Biochemist: What is the target, and where does the binder sit?

Structural biologist: It is the flagellar protein FliJ from Rhodobacterales. The binder, a nanobody, is modelled against a helical surface that mixes charged and hydrophobic side chains. Every structure and binding effect here is computed, not measured.

Biochemist: The target sequence is: MSAKRRRALALMERLRGLDIDEVSREMADARSQMEKLTASRTELREKLETERNVTRPEALPYVSSFVEAVTRQIRRIDAKITDLEPVLSKFEDQMRELYREQKVYESVRLRDLRNEQIAAEKRETAEMEELTLLRWNR

The starting nanobody, numbered sequentially along its chain, is: QVQLQESGGGLVQPGGSLRLSCAASGFTGEILAERWYRQAPGEEREFVAFILVVLGDTNYADSVKGRFTISRDNGKNTLYLQMNSLKPEDTAVYFCVALASGRPPSWGQGTQVTVSS

The two are predicted to dock like this:
């Protein structure tokens, strides 16, 4: 095996790293959107609890209309969260696959390097044994 | 393998407009997210705009907010970047990127935008 092959494997490792970086950026943006949706839902739920404590009779018709509007908006946010969850899962799956592929290139490269080191050590040992024999048999 | 082809670049005067397109082909899966990046000579690649396809949500670099609009035609699997009020500092090669389900990110080859008097 040659240093040229190991350099090609290192390049493939690096290219997978660039793919990982890009997917990571996409995941971060999608997670930020999920955080915004979740925060909006929490705020609306808090507003809903505040309005449920209204006891004045003249306010009750306005409370019902407000509750209906906020509930509809919470449902729309829930639908968006439901649509986004599988997308985040797909990004995570993609990250795992890219890491797995990068690890394959790394493992092959390191194994080839280790095998070359072992072969070089065997050659050096054989050369030193030959030189020792030559000096002994002067 | 997803193939991306940018088009719509060119030479335009300051204050002018261009619309970039990025057509996806050879693709059979679901595109989850798309981005535009740009790169000027001797500079690092810079984020321009993002779209999360499932929700249609967008985000922009501060330097282009209010001037650029990212959009998609889902029926044509084509990403757009409408660039208005162009400035000389917008001069760059513009690249689209698509992340499809189960595929590594795909990059276009780029289209040149030059804003000069």
């Amino acid at each position: 095996m040659s240093a040229k092959r190991r350099r090609a494997l290192a390049l493939m490792e690096r290219l997978r790293g660039l793919d990982i970086d890009e997917v990571s950026r996409e995941m971060a943006d999608a997670r930020s959107q999920m955080e915004k949706l979740t925060a909006s839902r929490t705020e609306l739920r808090e507003k809903l609890e505040t309005e449920r404590n209204v006891t004045r009779p003249e306010a009750l018709p306005y409370v019902s209309s407000f509750v209906e509007a906020v509930t509809r908006q919470i449902r729309r946010i829930d639908a968006k969260i439901t649509d986004l969850e599988p997308v985040l899962s797909k990004f995570e799956d993609q990250m795992r696959e890219l890491y797995r592929e990068q690890k394959v290139y790394e493992s092959v490269r390191l194994r080839d390097l280790r095998n070359e080191q072992i072969a070089a050590e065997k050659r050096e040992t054989a050369e030193m044994e030959e030189l020792t024999l030559l000096r002994w048999n002067r | 393998q997803v193939q991306l082809q940018e088009s719509g670049g060119g030479l335009v005067q300051p204050g002018g407009s261009l619309r970039l397109s990025c057509a996806a082909s050879g693709f059979t899966g679901e595109i989850l997210a798309e981005r535009w990046y740009r790169q000027a000579p001797g500079e690092e690649r810079e984020f321009v705009a993002f779209i999360l396809v499932v929700l249609g949500d967008t985000n922009y670099a501060d330097s282009v907010k209010g001037r650029f609009t990212i959009s998609r035609d889902n029926g044509k699997n084509t990403l757009y970047l409408q660039m208005n009020s162009l400035k000389p500092e917008d001069t760059a090669v513009y690249f689209c990127v698509a992340l499809a389900s189960g595929r590594p990110p795909s990059w276009g080859q780029g289209t040149q935008v030059t804003v000069s008097s």

In the binder's CDR3, Leu99 contacts target Val23, Glu26, Phe91 and Gln94, and Pro105 contacts target Asp19, Glu22 and Val23. Does L99I with P105I tend to improve or spoil binding?

Structural biologist: It spoils predicted binding badly, leaving no reliable placement. Branching near the backbone and losing proline's rigidity may distort the loop, but the substitutions cannot be judged separately.

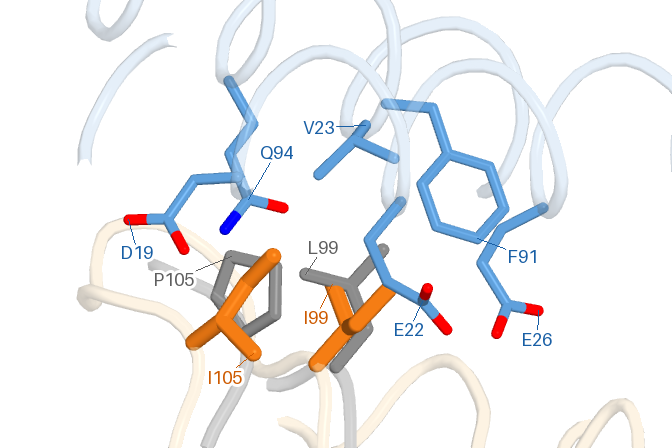
L99I and P105I (old side chains gray, new orange) with target Asp19, Glu22, Val23, Glu26, Phe91 and Gln94 (blue). Dashes in these pictures mark polar contacts in a single prediction; the text follows the consensus of the predictions, so the two can differ.

Biochemist: Binder Arg103 hydrogen-bonds through its backbone to target Gln94. Does the R103N variant hold on as well?

Structural biologist: No, it is predicted to hold on less well, and its position is uncertain. Asparagine has the same backbone groups, so that contact does not explain the loss.

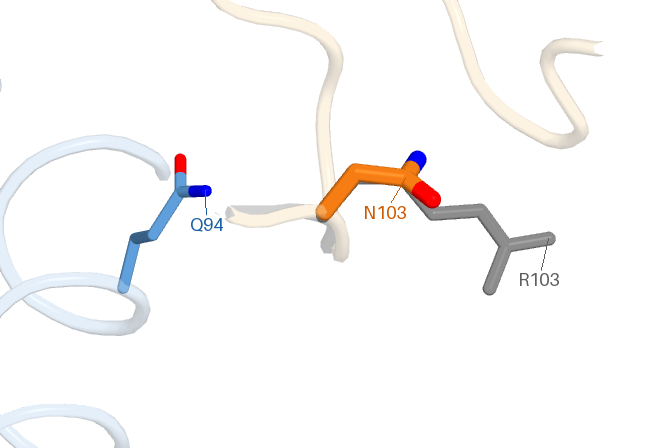
R103N beside target Gln94.

Biochemist: CDR3 Pro104 only grazes target Asp19, Gln94 and Leu98. Hypothetically, would P104R make binding worse or better?

Structural biologist: Better, by prediction, and this becomes the baseline. Arg104 lies against target Arg16, Asp19 and Leu98 and forms a salt bridge with Glu101. Its longer reach and polar contact probably outweigh repulsion from Arg16.

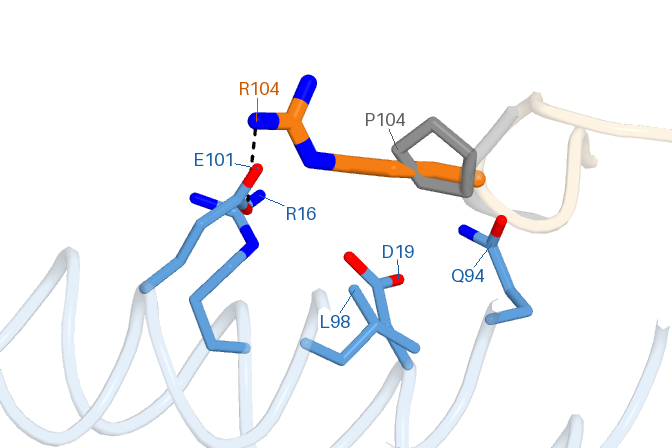
P104R among target Arg16, Asp19, Leu98 and Glu101.

Biochemist: CDR1 Leu32 rests on target Val87, Lys90 and Phe91, and binder Leu99 on target Val23, Glu26 and Phe91. Is the variant with L32A and L99V predicted to bind more tightly than the baseline?

Structural biologist: No, far less tightly in the prediction, with no dependable docking. Shortening both leucines may uncover the hydrophobic patch around target Phe91.

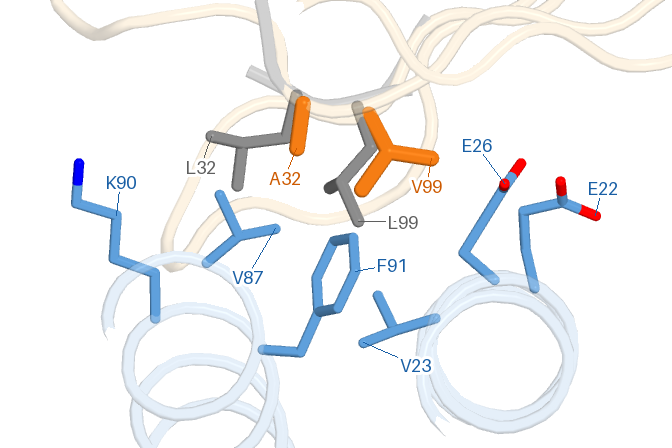
L32A and L99V, overlaid on the earlier pose, near target Val23, Val87 and Phe91.

Biochemist: CDR2 Leu52 touches target Ala30. Would the L52R variant be expected to bind less well than the baseline?

Structural biologist: No, comparable binding is predicted, so leucine stays. The arginine still touches Ala30 and adds a salt bridge to target Glu26, while binder Ala100 gains a backbone hydrogen bond to target Gln94. Losses may offset this: binder Arg35 gives up its bond to the backbone of target Arg25, and binder Leu99 leaves target Val23.

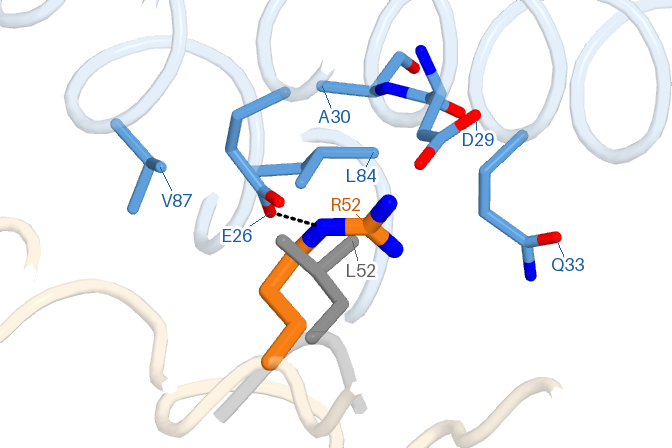
L52R near target Glu26, Asp29 and Ala30.

Biochemist: CDR2 Val54 sits against target Asp83 and Val87. Does V54D tend to improve or spoil binding?

Structural biologist: It is predicted to spoil it greatly. The nanobody docks differently, with Asp54 forming a salt bridge to target Arg75. In the original position, a carboxylate would probably repel Asp83 and suit the nonpolar Val87 poorly.

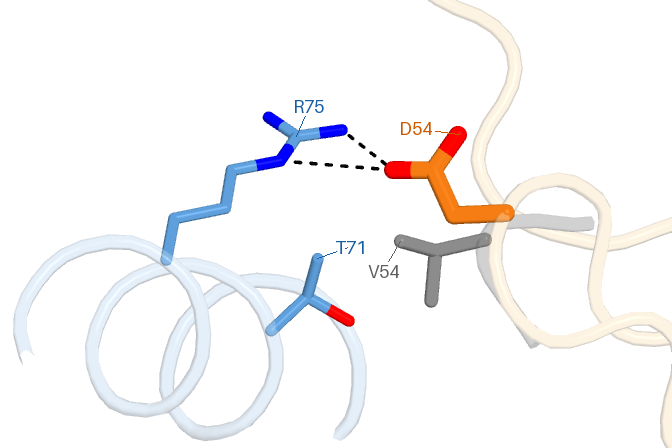
V54D near target Thr71 and Arg75, with the old binder overlaid on the variant's pose.

Biochemist: CDR1 Arg35 forms salt bridges with target Glu22, Glu26 and Asp29, lies along Arg25 and Glu26, and hydrogen-bonds to the Arg25 backbone. Does R35Y hold on as well?

Structural biologist: No, its modelled hold is far weaker. The binder relocates, and Tyr35 touches target Leu60 and hydrogen-bonds to the backbone of target Arg52. A neutral ring presumably cannot replace a positive charge facing that acidic cluster.

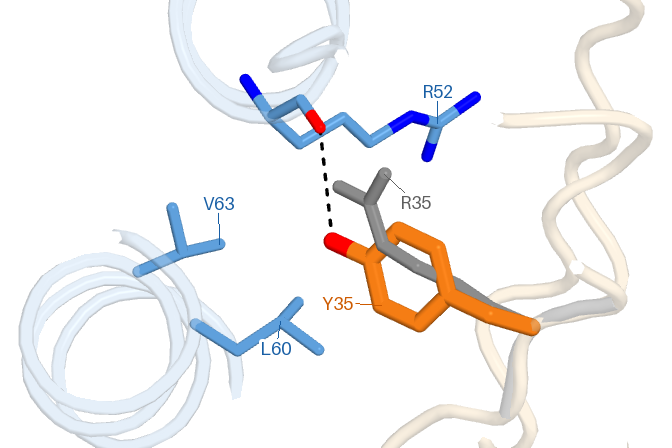
R35Y near target Arg52, Leu60 and Val63, with the old binder overlaid on the variant's pose.

Biochemist: CDR1 Glu30 makes a salt bridge with target Lys90. Would E30Y make binding worse or better?

Structural biologist: Much worse, as computed, and no convincing complex emerges. The charge pair may help locate CDR1, or tyrosine may be too bulky there.

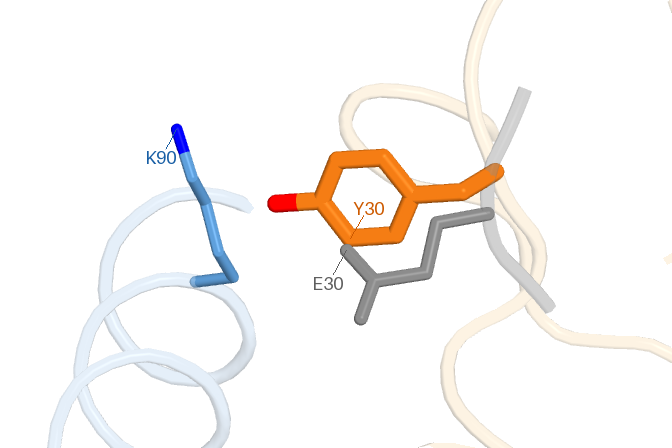
E30Y beside target Lys90.

Biochemist: Binder Leu52 meets target Ala30, and the backbone of binder Arg103 bonds to target Gln94. Does combining L52D and R103K give tighter predicted binding?

Structural biologist: No, predicted binding is far looser, with the placement unresolved. Aspartate may be unwelcome near target Glu26 and Asp29, though the lysine could contribute despite preserving the charge.

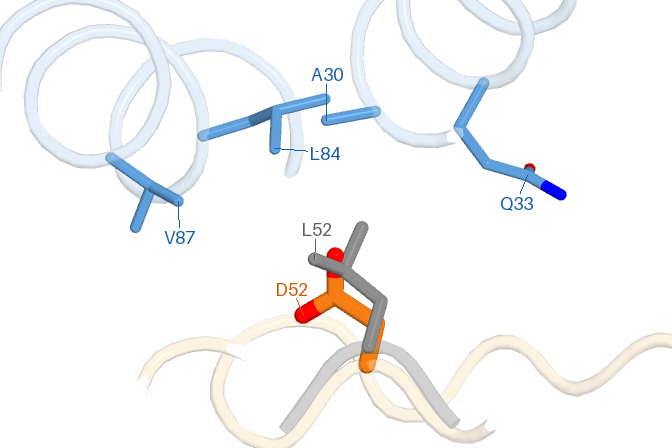
L52D, overlaid on the earlier pose, near target Ala30, Gln33, Leu84 and Val87.

Biochemist: CDR2 Phe50 lies over target Glu26 and Asp29. Would the F50D variant be expected to bind less well?

Structural biologist: Yes, much weaker binding is predicted, without a trustworthy arrangement. The likely cost is trading a broad packing surface for a negative charge beside acidic residues.

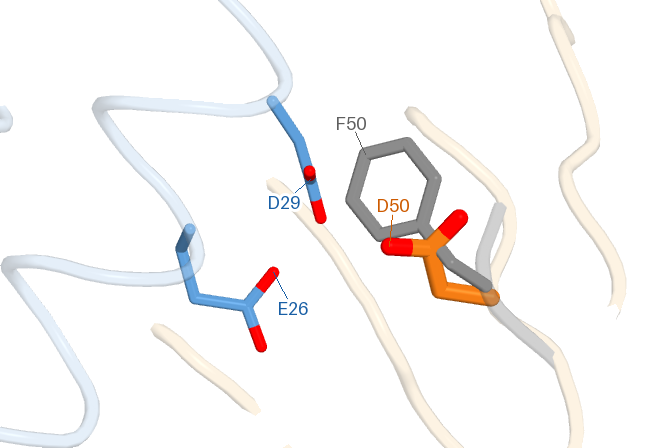
F50D, overlaid on the earlier pose, beside target Glu26 and Asp29.

Biochemist: In CDR3, Val97 contacts target Glu22 and Gly102 brushes target Gln94. Does V97H with G102T improve or spoil binding?

Structural biologist: It severely spoils computed binding, and the docking is uncertain. Histidine might crowd the interface, or threonine might restrict a turn that glycine allows.

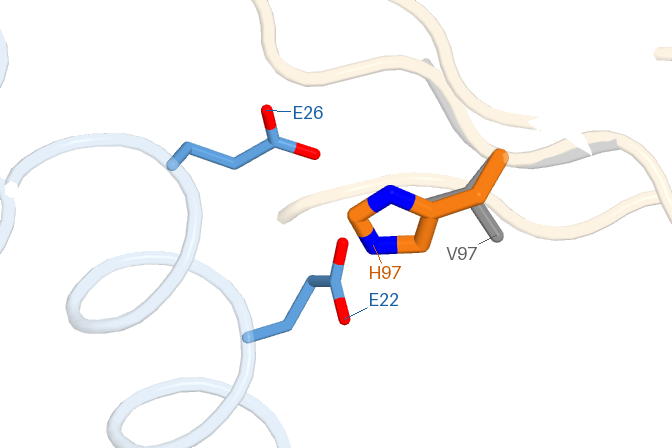
V97H, overlaid on the earlier pose, near target Glu22 and Glu26.

Biochemist: Binder Arg104 touches target Arg16, Asp19 and Leu98 and pairs with Glu101. Does R104H still hold on as well?

Structural biologist: Yes, about as well in the prediction, and the baseline keeps arginine. His104 contacts Arg16 and Leu98 and hydrogen-bonds to Glu101, while the backbone of binder Ala100 gains a bond to target Gln94. Packing plus a polar contact seems sufficient, even without a salt bridge.

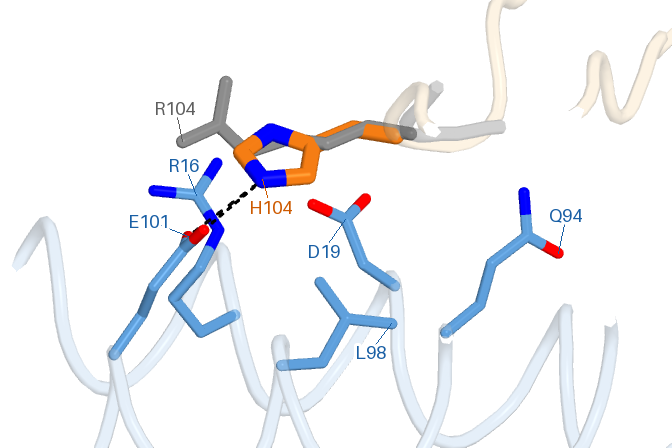
R104H among target Arg16, Asp19, Leu98 and Glu101.

Biochemist: Suppose that same Arg104 changes along with binder Leu52, the neighbor of target Ala30. Would L52H with R104D be worse or better?

Structural biologist: Far worse for predicted binding, with no clear docking position. Asp104 would plausibly repel target Glu101 and Asp19, but the histidine's share is unknown.

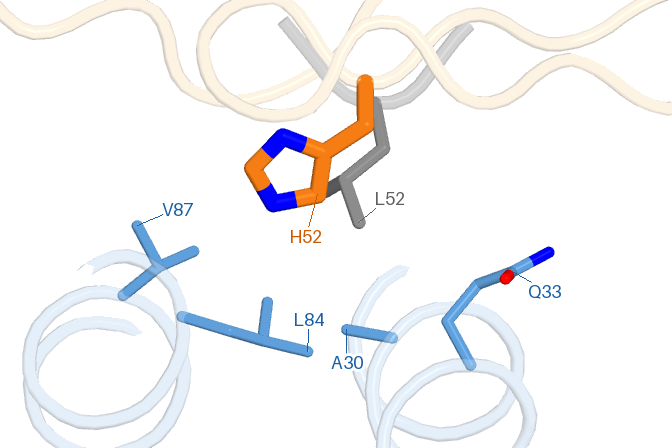
L52H, overlaid on the earlier pose, near target Ala30, Gln33, Leu84 and Val87.

Biochemist: Binder Arg35 bridges to target Glu22, Glu26 and Asp29. Is R35E predicted to bind more tightly than the baseline?

Structural biologist: No, it is expected to bind far less tightly and cannot be placed reliably. Reversing the charge probably turns attraction into repulsion. Together with R35Y, this argues for a positive side chain here.

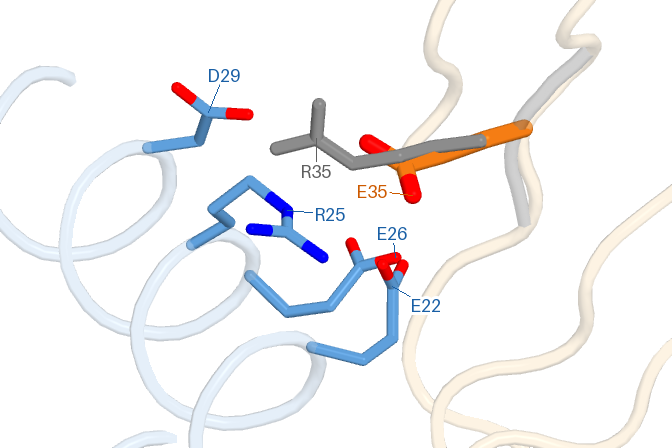
R35E, overlaid on the earlier pose, facing target Glu22, Arg25, Glu26 and Asp29.

Biochemist: Binder Leu52 touches target Ala30, and binder Gly102 skims target Gln94. Would the variant with L52Y and G102F be expected to bind less well?

Structural biologist: Yes, weaker binding is predicted, in a different orientation. Tyr52 contacts target Leu48 and Val67 and hydrogen-bonds to the Leu48 backbone, while Phe102 meets target Glu68. Either ring may fit the original interface poorly.

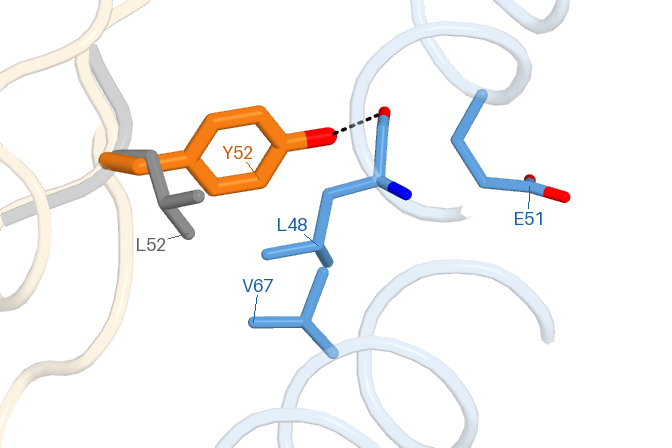
L52Y near target Leu48, Glu51 and Val67, with the old binder overlaid on the variant's pose.

Biochemist: CDR1 Ala33 scarcely reaches target Glu26 and Phe91, while binder Leu99 contacts both and target Val23. Does A33S with L99V tend to improve or spoil binding?

Structural biologist: It improves predicted binding and becomes the baseline. Ser33 hydrogen-bonds to Glu26, and Val99 keeps the leucine's partners. Binder Ala100 gains a backbone bond to target Gln94 and binder Trp107 meets target Glu22, although binder Arg35 loses its salt bridges to Glu22 and Glu26.

The added hydroxyl may help, but neither substitution appears alone. Since valine is tolerated here, L32A looks the likelier culprit in the earlier pairing with L99V.

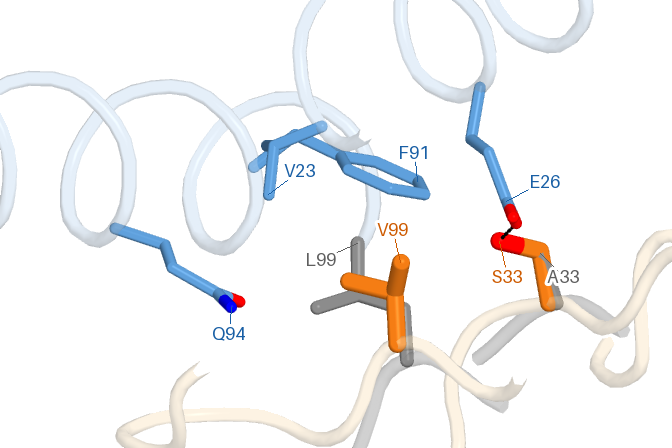
A33S and L99V near target Val23, Glu26, Phe91 and Gln94.

Biochemist: Binder Phe50 still covers target Glu26 and Asp29. Does F50E hold on as well as this baseline?

Structural biologist: No, its predicted hold is much weaker, with no credible placement. As with aspartate, losing the ring and bringing like charges together probably explains it.

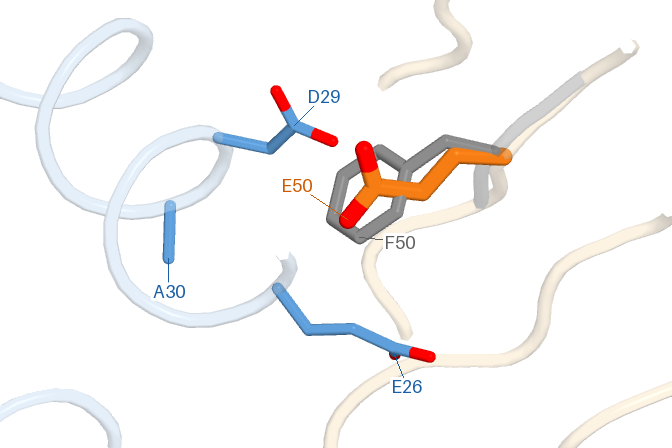
F50E, overlaid on the earlier pose, near target Glu26, Asp29 and Ala30.

Biochemist: Which design comes out best overall?

Structural biologist: The one carrying A33S, L99V and P104R. It is predicted to bind far better than the start, with moderate confidence in its interface. Its sequence is: QVQLQESGGGLVQPGGSLRLSCAASGFTGEILSERWYRQAPGEEREFVAFILVVLGDTNYADSVKGRFTISRDNGKNTLYLQMNSLKPEDTAVYFCVAVASGRRPSWGQGTQVTVSS

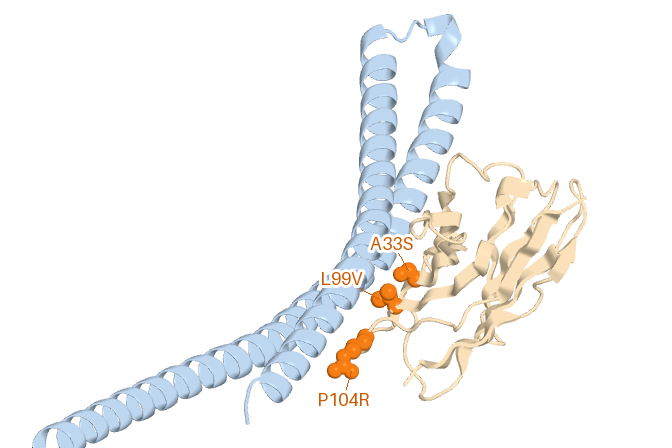
The final complex, with the target pale blue, the binder pale orange and side chains that differ from the start as orange spheres.

Biochemist: So what does this target want from a binder?

Structural biologist: The predictions favor meeting the target's acidic Glu22, Glu26 and Asp29 with a positive Arg35, hydrogen-bond donors at Ser33 and framework Tyr37, and the ring of Phe50. They also favor binder Glu30 opposite target Lys90, and arginine or histidine at binder position 104, reaching target Leu98 and Glu101.

Nonpolar packing supplies much of the rest: binder Leu32 and Val54 against target Val87, binder Val99 against target Val23 and Phe91, and binder Pro105 against target Val23. Binder position 52 accepts leucine or arginine.

The predictions disfavor acidic side chains at binder positions 35, 50 and 54, and possibly at 52 and 104, where the evidence comes from paired substitutions. They also argue for keeping binder Arg103, and for caution about shrinking Leu32 or adding bulk at Val97 and Gly102.